# Designing a nanobody against a Kazal-like protein

The target is a Kazal-like domain-containing protein from Myxococcota, possibly a single domain of it.

Target sequence: MPTRFTALLGVGLFLASACATDPMGDCTSRCETRRTSRCMGFRGEEDCAAICADAQGEYDRSRDAALEIECEVEFDASYACEASVAACSPSGATCASERAAYGECLRTVCERLPEREECVEP

Starting nanobody, numbered sequentially along the chain: QVQLVESGGGLVQAGGSLRLSCAASGSVFGGGESGWYRQAPGKQRELVAAIYPFGFILYADSVKGRFTLSRDNAKNTVYLQMNSLKPEDTAVYYCNVDNGGQYWGQGTQVTVSS

The predicted pose of the binder on its target:
């Protein structure tokens, strides 16, 4: 994972900044954890590589959409929390505040502009 | 308290289509996990389709290519478009949301006749 900050400004002063996002790794790790833990709906035989094949693309599209509607701060906080959750359920409880903040930001925009792509997820 | 209301079930001939809707009372879908499960008589409840945060969608092998899950966050509604229905798709379909608490709808009957 490239760490843009450490390459440019030295190590110690800005290491509190985030590492580069790894959507493929994040998706795969969550999928594998749910598969091995036999979370509801998982049979233990899922092909996580196939399921996560477009994880980078999905992340890029979602983040760009969040940036365009000025919800990128809430999106990034929600994503970072969700990417760190290791268990089936109730993982929702762990990230409830972050989800709510992003959801409220999104809701506010979608009330004004319901036709926007980010207001209807495929 | 969140309540989920399913609609769109019914009787349809094989090869036909139905669209299930699950509307939530409250903002529960943004960023959360949501989807559809089904239970046929004498069988265990099984996943049909679920959307997870950030574009991670899981479909049961038996419905891939025929069913499409989508979510409208403005309307707090998740949809299941079911095409090319087969008699083995006959079941009670349940909406599920996990956003910090787990919520289930009452279920809607889908019956596919030959």
């Amino acid at each position: 994972m490239p760490t843009r900050f450490t390459a440019l400004l030295g190590v110690g002063l800005f290491l509190a900044s985030a590492c580069a996002t790894d959507p493929m790794g994040d998706c795969t790790s969550r999928c594998e954890t749910r598969r091995t833990s036999r979370c509801m709906g998982f049979r233990g035989e899922e092909d996580c590589a196939a399921i996560c094949a477009d994880a980078q693309g999905e992340y890029d599209r979602s983040r760009d959409a969040a940036l365009e509607i000025e919800c990128e701060v809430e999106f990034d906080a929600s994503y970072a929390c969700e990417a760190s959750v290791a268990a089936c359920s109730p993982s929702g409880a762990t990230c409830a505040s972050e989800r709510a903040a992003y959801g409220e930001c999104l809701r506010t925009v979608c009330e004004r502009l319901p036709e926007r792509e980010e207001c209807v997820e495929p | 308290q969140v309540q989920l209301v399913e609609s769109g079930g019914g009787l349809v001939q094989a090869g036909g289509s139905l669209r299930l809707s699950c509307a939530a009372s409250g903002s529960v879908f943004g960023g959360g996990e949501s989807g559809w499960y089904r239970q046929a008589p004498g069988k265990q409840r099984e996943l049909v389709a679920a959307i997870y945060p950030f574009g991670f969608i899981l479909y049961a092998d038996s419905v891939k290519g025929r069913f499409t899950l989508s979510r409208d966050n403005a309307k707090n509604t998740v949809y299941l478009q079911m095409n090319s229905l087969k008699p083995e798709d006959t079941a009670v379909y349940y909406c599920n949301v996990d956003n910090g608490g787990q919520y289930w709808g009452q279920g809607t009957q889908v019956t596919v006749s030959s």

Every structure and every change in binding described here is computed, not measured.

## Round 1

Does the nanobody gain or lose affinity with Ile57 to Leu in CDR2 and Asp98 to Glu in CDR3?

Result: Neither; predicted affinity is essentially unchanged, and the starting sequence remains the working design.

Position 57 only grazes the target with either side chain. At 98, the binder trades a hydrogen bond to the target's Ser89 for contact with its Pro90 and a backbone hydrogen bond to its Arg99, apparently an even exchange.

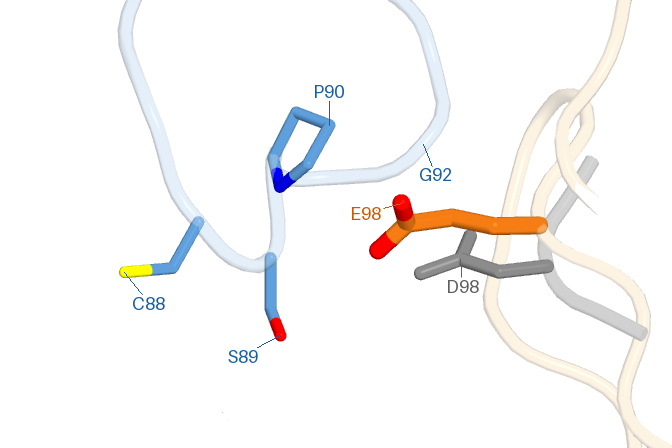
Asp98 to Glu, with the old side chain in gray, the new one in orange, and the target's Cys88, Ser89, Pro90 and Gly92 in blue. Here and below, any dashes link polar atoms that lie close in one sampled model; the text goes by what most predictions agree on, which may be fewer bonds.

## Round 2

Is Tyr52 to Gln, in the binder's CDR2, deleterious to binding?

Result: Yes, it is predicted to be deleterious, and it is dropped.

Tyr52 rests against the target's Arg34 and Phe42, neighbors that suit an aromatic ring. Glutamine probably cannot replace that flat surface, although the variant's placement is too uncertain to describe its contacts.

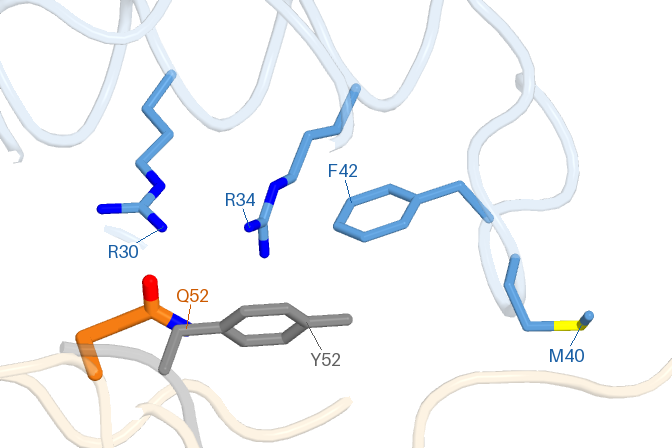
Tyr52 to Gln, with the target's Arg30, Arg34, Met40 and Phe42.

## Round 3

Is binding preserved, improved or reduced following Phe56 to Ile in CDR2?

Result: Predicted binding improves, and Ile56 enters the working design.

The binder's Phe56 lies against the target's Cys27, Cys31, Phe42 and Ile51, a largely nonpolar patch. Isoleucine gives up Phe42, keeps the rest and adds the target's Arg30. Nearby, the binder's Tyr52 gains a hydrogen bond to the target's Met40 backbone, and its Phe54 reaches the target's Asp26 and Cys27. A smaller hydrophobic side chain may let the whole loop settle more snugly.

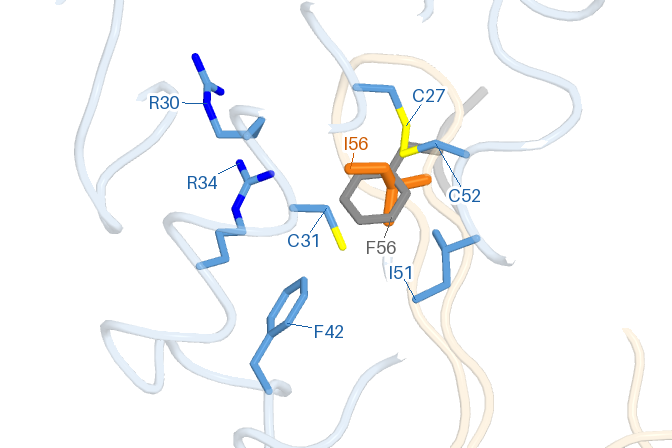
Phe56 to Ile, with target residues including Cys27, Arg30, Cys31, Phe42 and Ile51.

## Round 4

Do Phe54 to Tyr and Ile56 to Thr, both in CDR2, bring about stronger binding?

Result: No, modelled binding weakens sharply, and neither mutation is kept.

The binder's Phe54 nestles among the target's Asp26, Cys27, Arg30, Tyr79, Glu82 and Ala83, beside the patch that holds Ile56. Each mutation brings a hydroxyl into a closely packed site, which can be costly without a hydrogen-bond partner. The variant has no reliable pose, and the loss cannot be pinned on either change alone.

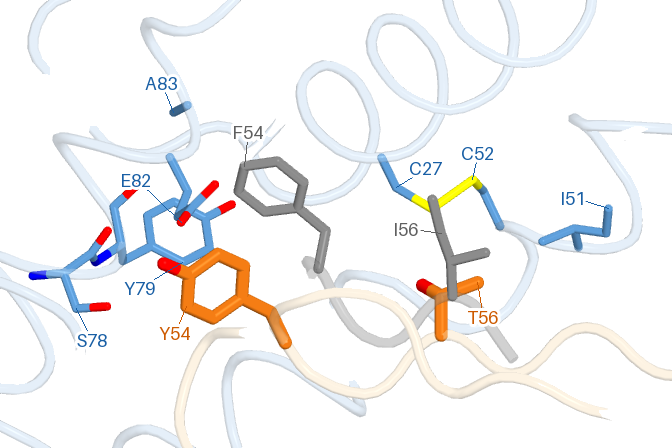
Phe54 to Tyr and Ile56 to Thr, laid onto the earlier design's pose, with target residues including Cys27, Ile51, Tyr79 and Glu82.

## Round 5

Does the Phe54 to Lys variant show enhanced affinity over the working design?

Result: No, predicted affinity is greatly diminished, so Phe54 stays.

The target's Asp26 and Glu82 might look like partners for lysine, but the variant cannot be placed with confidence. The site probably needs nonpolar bulk against the target's Tyr79, Ala83 and the stems of its charged side chains.

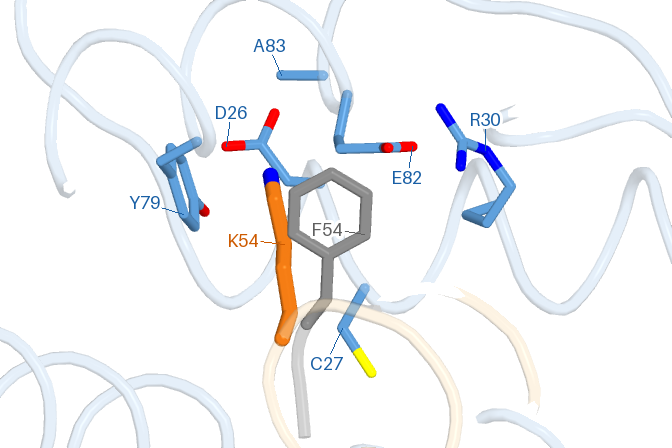
Phe54 to Lys, laid onto the earlier design's pose, with the target's Asp26, Cys27, Arg30, Tyr79, Glu82 and Ala83.

## Round 6

Does the binder gain or lose affinity with Gly55 to Phe and Leu58 to Lys in CDR2?

Result: It gains predicted affinity, and both mutations join the working design.

Gly55 only skims the target's Glu58, whereas phenylalanine spreads across its helical Glu58, Tyr59 and Ser62. The binder's Leu58 touches the target's Phe42 and Ile51. Lysine keeps Phe42 and adds a salt bridge to the target's Glu46 and a hydrogen bond to its Gly41 backbone. A greasy stem with a charged tip seems to suit this spot, though either mutation could account for the gain.

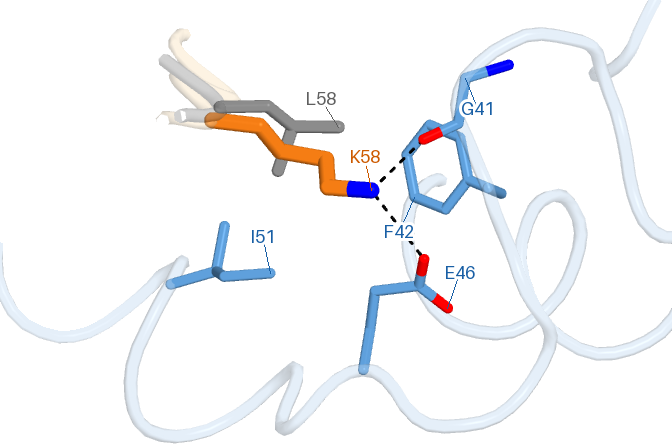
Leu58 to Lys, with the target's Gly41, Phe42, Glu46 and Ile51.

## Round 7

Is Gln102 to Ala, in CDR3, deleterious to binding?

Result: No, it is predicted to be about neutral, and the working design keeps Gln102.

The glutamine leans on the target's Met40, while alanine makes no lasting contact. That interaction evidently contributes little.

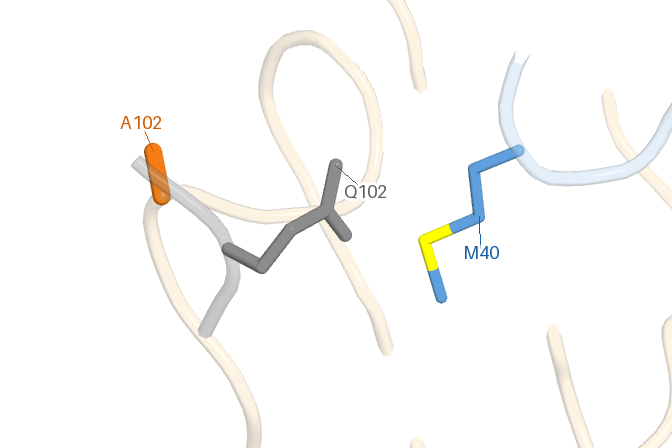
Gln102 to Ala, with the target's Met40.

## Round 8

Is binding preserved, improved or reduced following Phe54 to Asp in CDR2?

Result: Computed binding is heavily reduced, and the mutation is discarded.

The binder shifts on the target. Its Asp54 forms a salt bridge with the target's Arg34 but retains only Glu82 from the ring's former neighbors, while its Phe55 moves against the target's Tyr79. With lysine also faring badly, this site seems to disfavor either charge, even when a salt bridge forms.

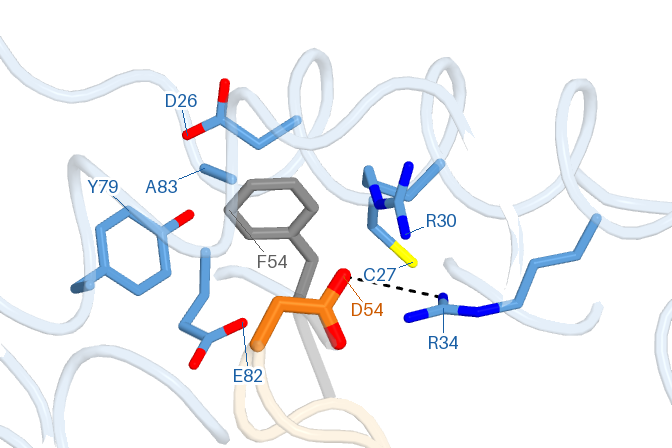
Phe54 to Asp, with target residues including Arg30, Arg34, Tyr79 and Glu82.

## Round 9

Do Glu33 to Tyr in CDR1 and Tyr52 to Arg in CDR2 bring about stronger binding?

Result: No, predicted binding is far weaker, and both are rejected.

Both original residues engage the target's Arg34, Glu33 through a salt bridge and Tyr52 through its ring. The variant removes the negative charge and puts a positive one nearby, so repulsion is plausible. With no dependable pose and both changes made together, the cause stays uncertain.

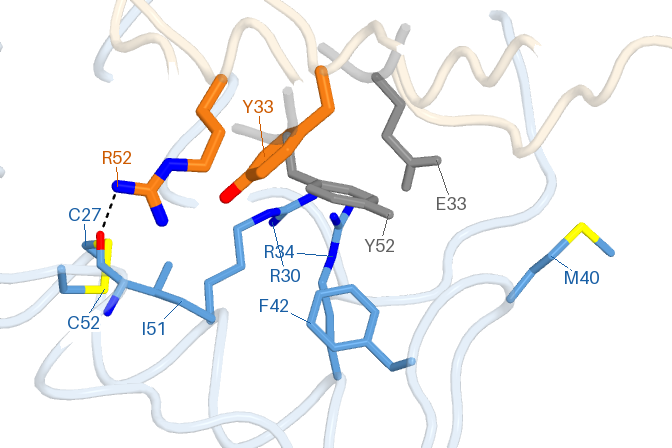
Tyr52 to Arg and Glu33 to Tyr, with target residues including Arg30, Arg34, Met40 and Phe42.

## Round 10

Does the variant with Gly32 to Leu in CDR1 and Asn99 to Leu in CDR3 show enhanced affinity?

Result: No, modelled affinity is comparable, and the working design stands.

Both positions start with only glancing contacts. The binder's Leu32 now lies against the target's Arg99, while its Leu99 merely brushes the target's Gly92. The binder's Val28 and Asp98 also meet the target's Gly103 and Pro90, respectively. These added contacts bring no evident benefit.

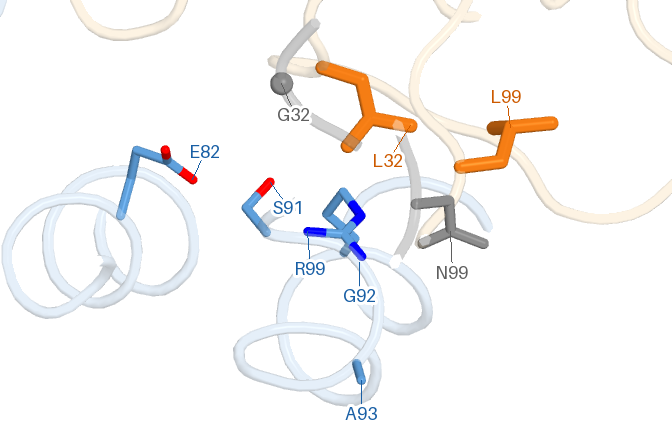
Asn99 to Leu and Gly32 to Leu, with the target's Glu82, Ser91, Gly92, Ala93 and Arg99.

## Round 11

Does the nanobody gain or lose affinity with Gly100 to Ser in CDR3?

Result: Neither; predicted affinity holds about level, and Gly100 remains.

Glycine passes lightly over the target's Ser91, Gly92 and Ala93, and serine does much the same over Gly92, Ala93 and Ala96. The added hydroxyl finds no steady partner.

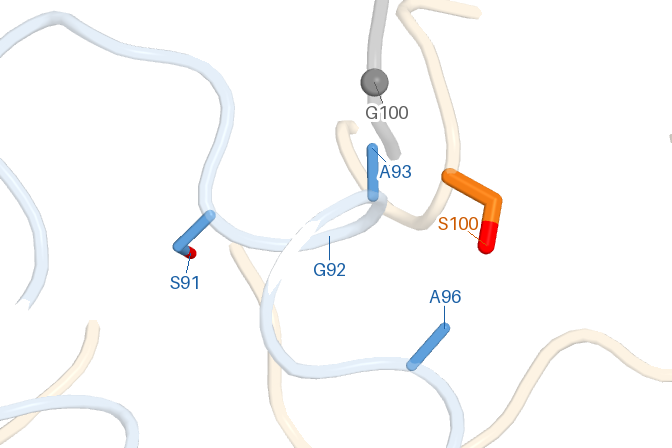
Gly100 to Ser, with the target's Ser91, Gly92, Ala93 and Ala96.

## Round 12

Is Phe54 to Ile, in CDR2, deleterious to binding?

Result: No, it is roughly neutral in the prediction, and Phe54 is retained.

Isoleucine keeps the target's Asp26, Arg30, Tyr79 and Ala83 but loses its Cys27 and Glu82. The binder's Phe55 also gains the target's Tyr79. Set beside lysine and aspartate, this suggests that position 54 needs a hydrophobic side chain, though not necessarily a ring.

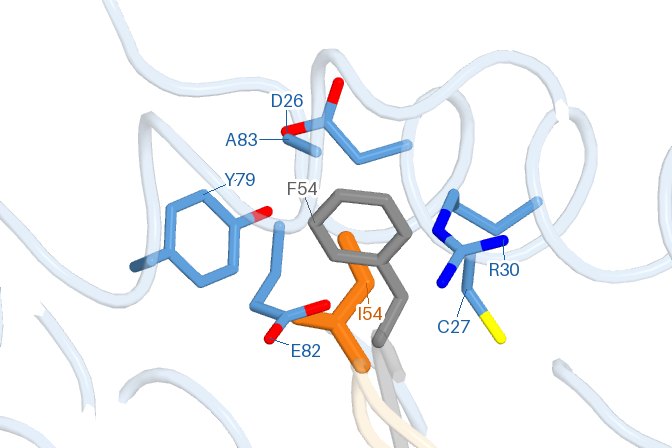
Phe54 to Ile, with the target's Asp26, Cys27, Arg30, Tyr79, Glu82 and Ala83.

## Round 13

Is binding preserved, improved or reduced following Glu33 to Asn in CDR1 and Asn96 to Ile in CDR3?

Result: Predicted binding is reduced, and neither mutation goes forward.

The salt bridge from the binder's position 33 to the target's Arg34 becomes a hydrogen bond, while Ile96 presses on the target's Met40, which Asn96 only grazed. The pose shifts, separating the binder's Tyr37, Phe54 and Ile56 from the target's Met40, Cys27 and Ile51, respectively. The lost charge, the new bulk or both could be responsible.

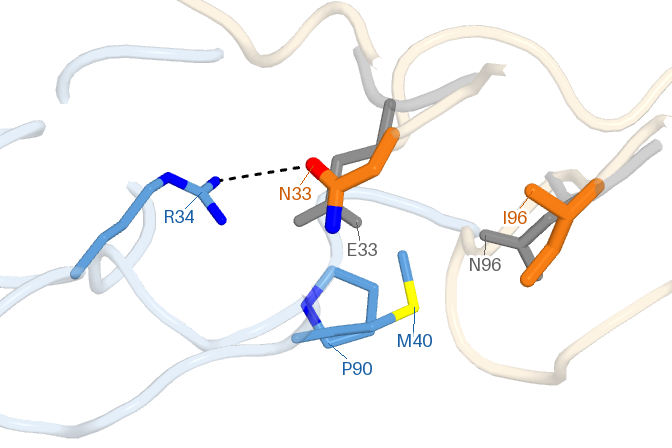
Glu33 to Asn and Asn96 to Ile, with the target's Arg34, Met40 and Pro90.

## Round 14

Does Ile51 to Phe, in the binder's CDR2, bring about stronger binding?

Result: Yes, stronger binding is predicted, and Phe51 joins the working design.

Neither side chain touches the target consistently in this comparison, so the contacts do not explain the gain. The ring might help shape CDR2, but that is conjecture.

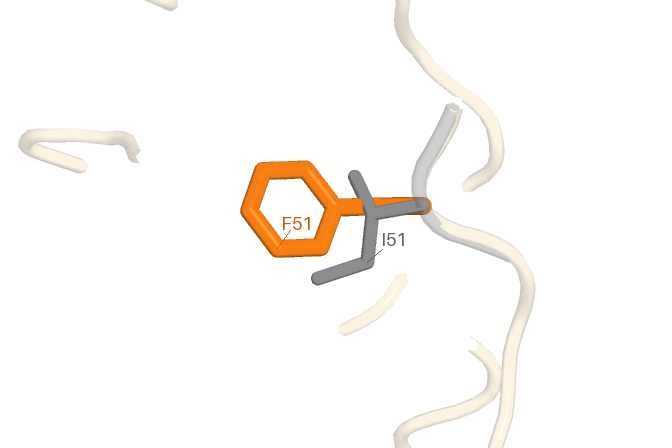
The binder's Ile51 to Phe, with no target residue close enough to be drawn.

## Round 15

Does the variant with Phe29 to Gly in CDR1 and Asp98 to Val in CDR3 show enhanced affinity?

Result: Yes, computed affinity is enhanced, and both mutations are carried forward.

Removing the binder's Phe29 ring leaves only a faint contact with the target's Arg99, but the neighboring Gly30 gains a backbone hydrogen bond to the target's Ser78, perhaps because the loop is freer. The binder's Val98 settles against the target's Pro90, a good nonpolar match, where aspartate by now makes only slight contact. Framework Ala74 also meets the target's Cys110. The two mutations cannot be credited separately.

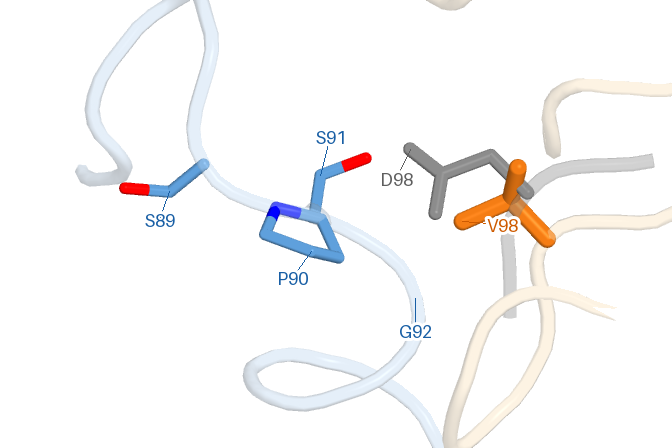
Asp98 to Val, with the target's Ser89, Pro90, Ser91 and Gly92.

## Round 16

Does the binder gain or lose affinity with Gly101 to Glu in CDR3?

Result: Neither; expected affinity is about the same, so Gly101 stays.

Glycine lightly touches the target's Gly92, while Glu101 makes a backbone-to-backbone hydrogen bond with its Pro90. The acidic side chain itself finds no partner, which may be why little changes.

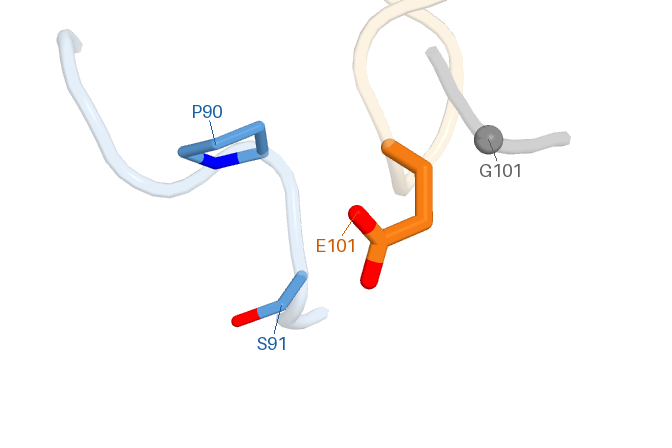
Gly101 to Glu, with the target's Pro90 and Ser91.

## The final design

The best design overall is the one from round 15: QVQLVESGGGLVQAGGSLRLSCAASGSVGGGGESGWYRQAPGKQRELVAAFYPFFIIKYADSVKGRFTLSRDNAKNTVYLQMNSLKPEDTAVYYCNVVNGGQYWGQGTQVTVSS

It carries Phe29 to Gly, Ile51 to Phe, Gly55 to Phe, Phe56 to Ile, Leu58 to Lys and Asp98 to Val. It is predicted to bind far better than the starting nanobody, with a confidently modelled interface. In this final model, the binder's Phe51 does reach the target's Pro122.

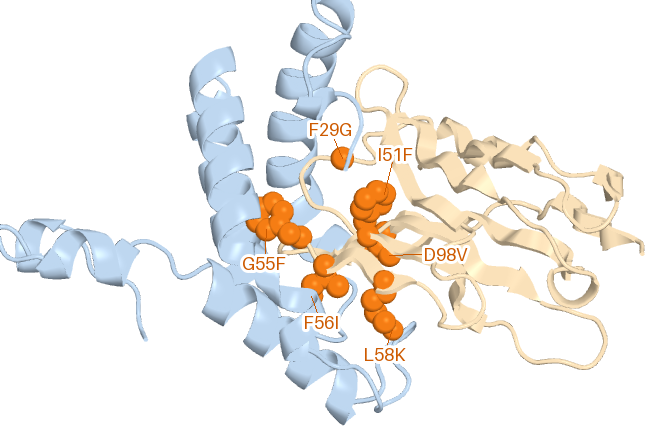
The final complex, with the target in pale blue, the binder in pale orange and the side chains that differ from the start as orange spheres.

## What this target wants

The predictions favor an interface built around CDR2. On the binder, that means tyrosine at 52 against the target's Arg34 and Phe42, phenylalanine or isoleucine at 54 near its Tyr79 and Ala83, and a compact hydrophobe at 56 against its Cys27, Cys31 and Ile51. Phenylalanine at binder position 51 is also favored, for unclear reasons.

Around that core, the models favor the binder's Phe55 and Lys58 as a pair, covering the target's Tyr59 and bridging to its Glu46. The binder's Gly29 and Val98 are likewise favored together. Keeping its Glu33 opposite the target's Arg34 looks prudent, although that position was never changed alone. Framework Arg71 and Asn73, left untested, hold the target's tail around Glu121 in both the starting and final models.

The predictions argue against a charge at binder position 54, replacing the ring at 52 with a polar side chain, and adding hydroxyls at 54 and 56 together. The changes tried at CDR3 positions 99 to 102 make little predicted difference.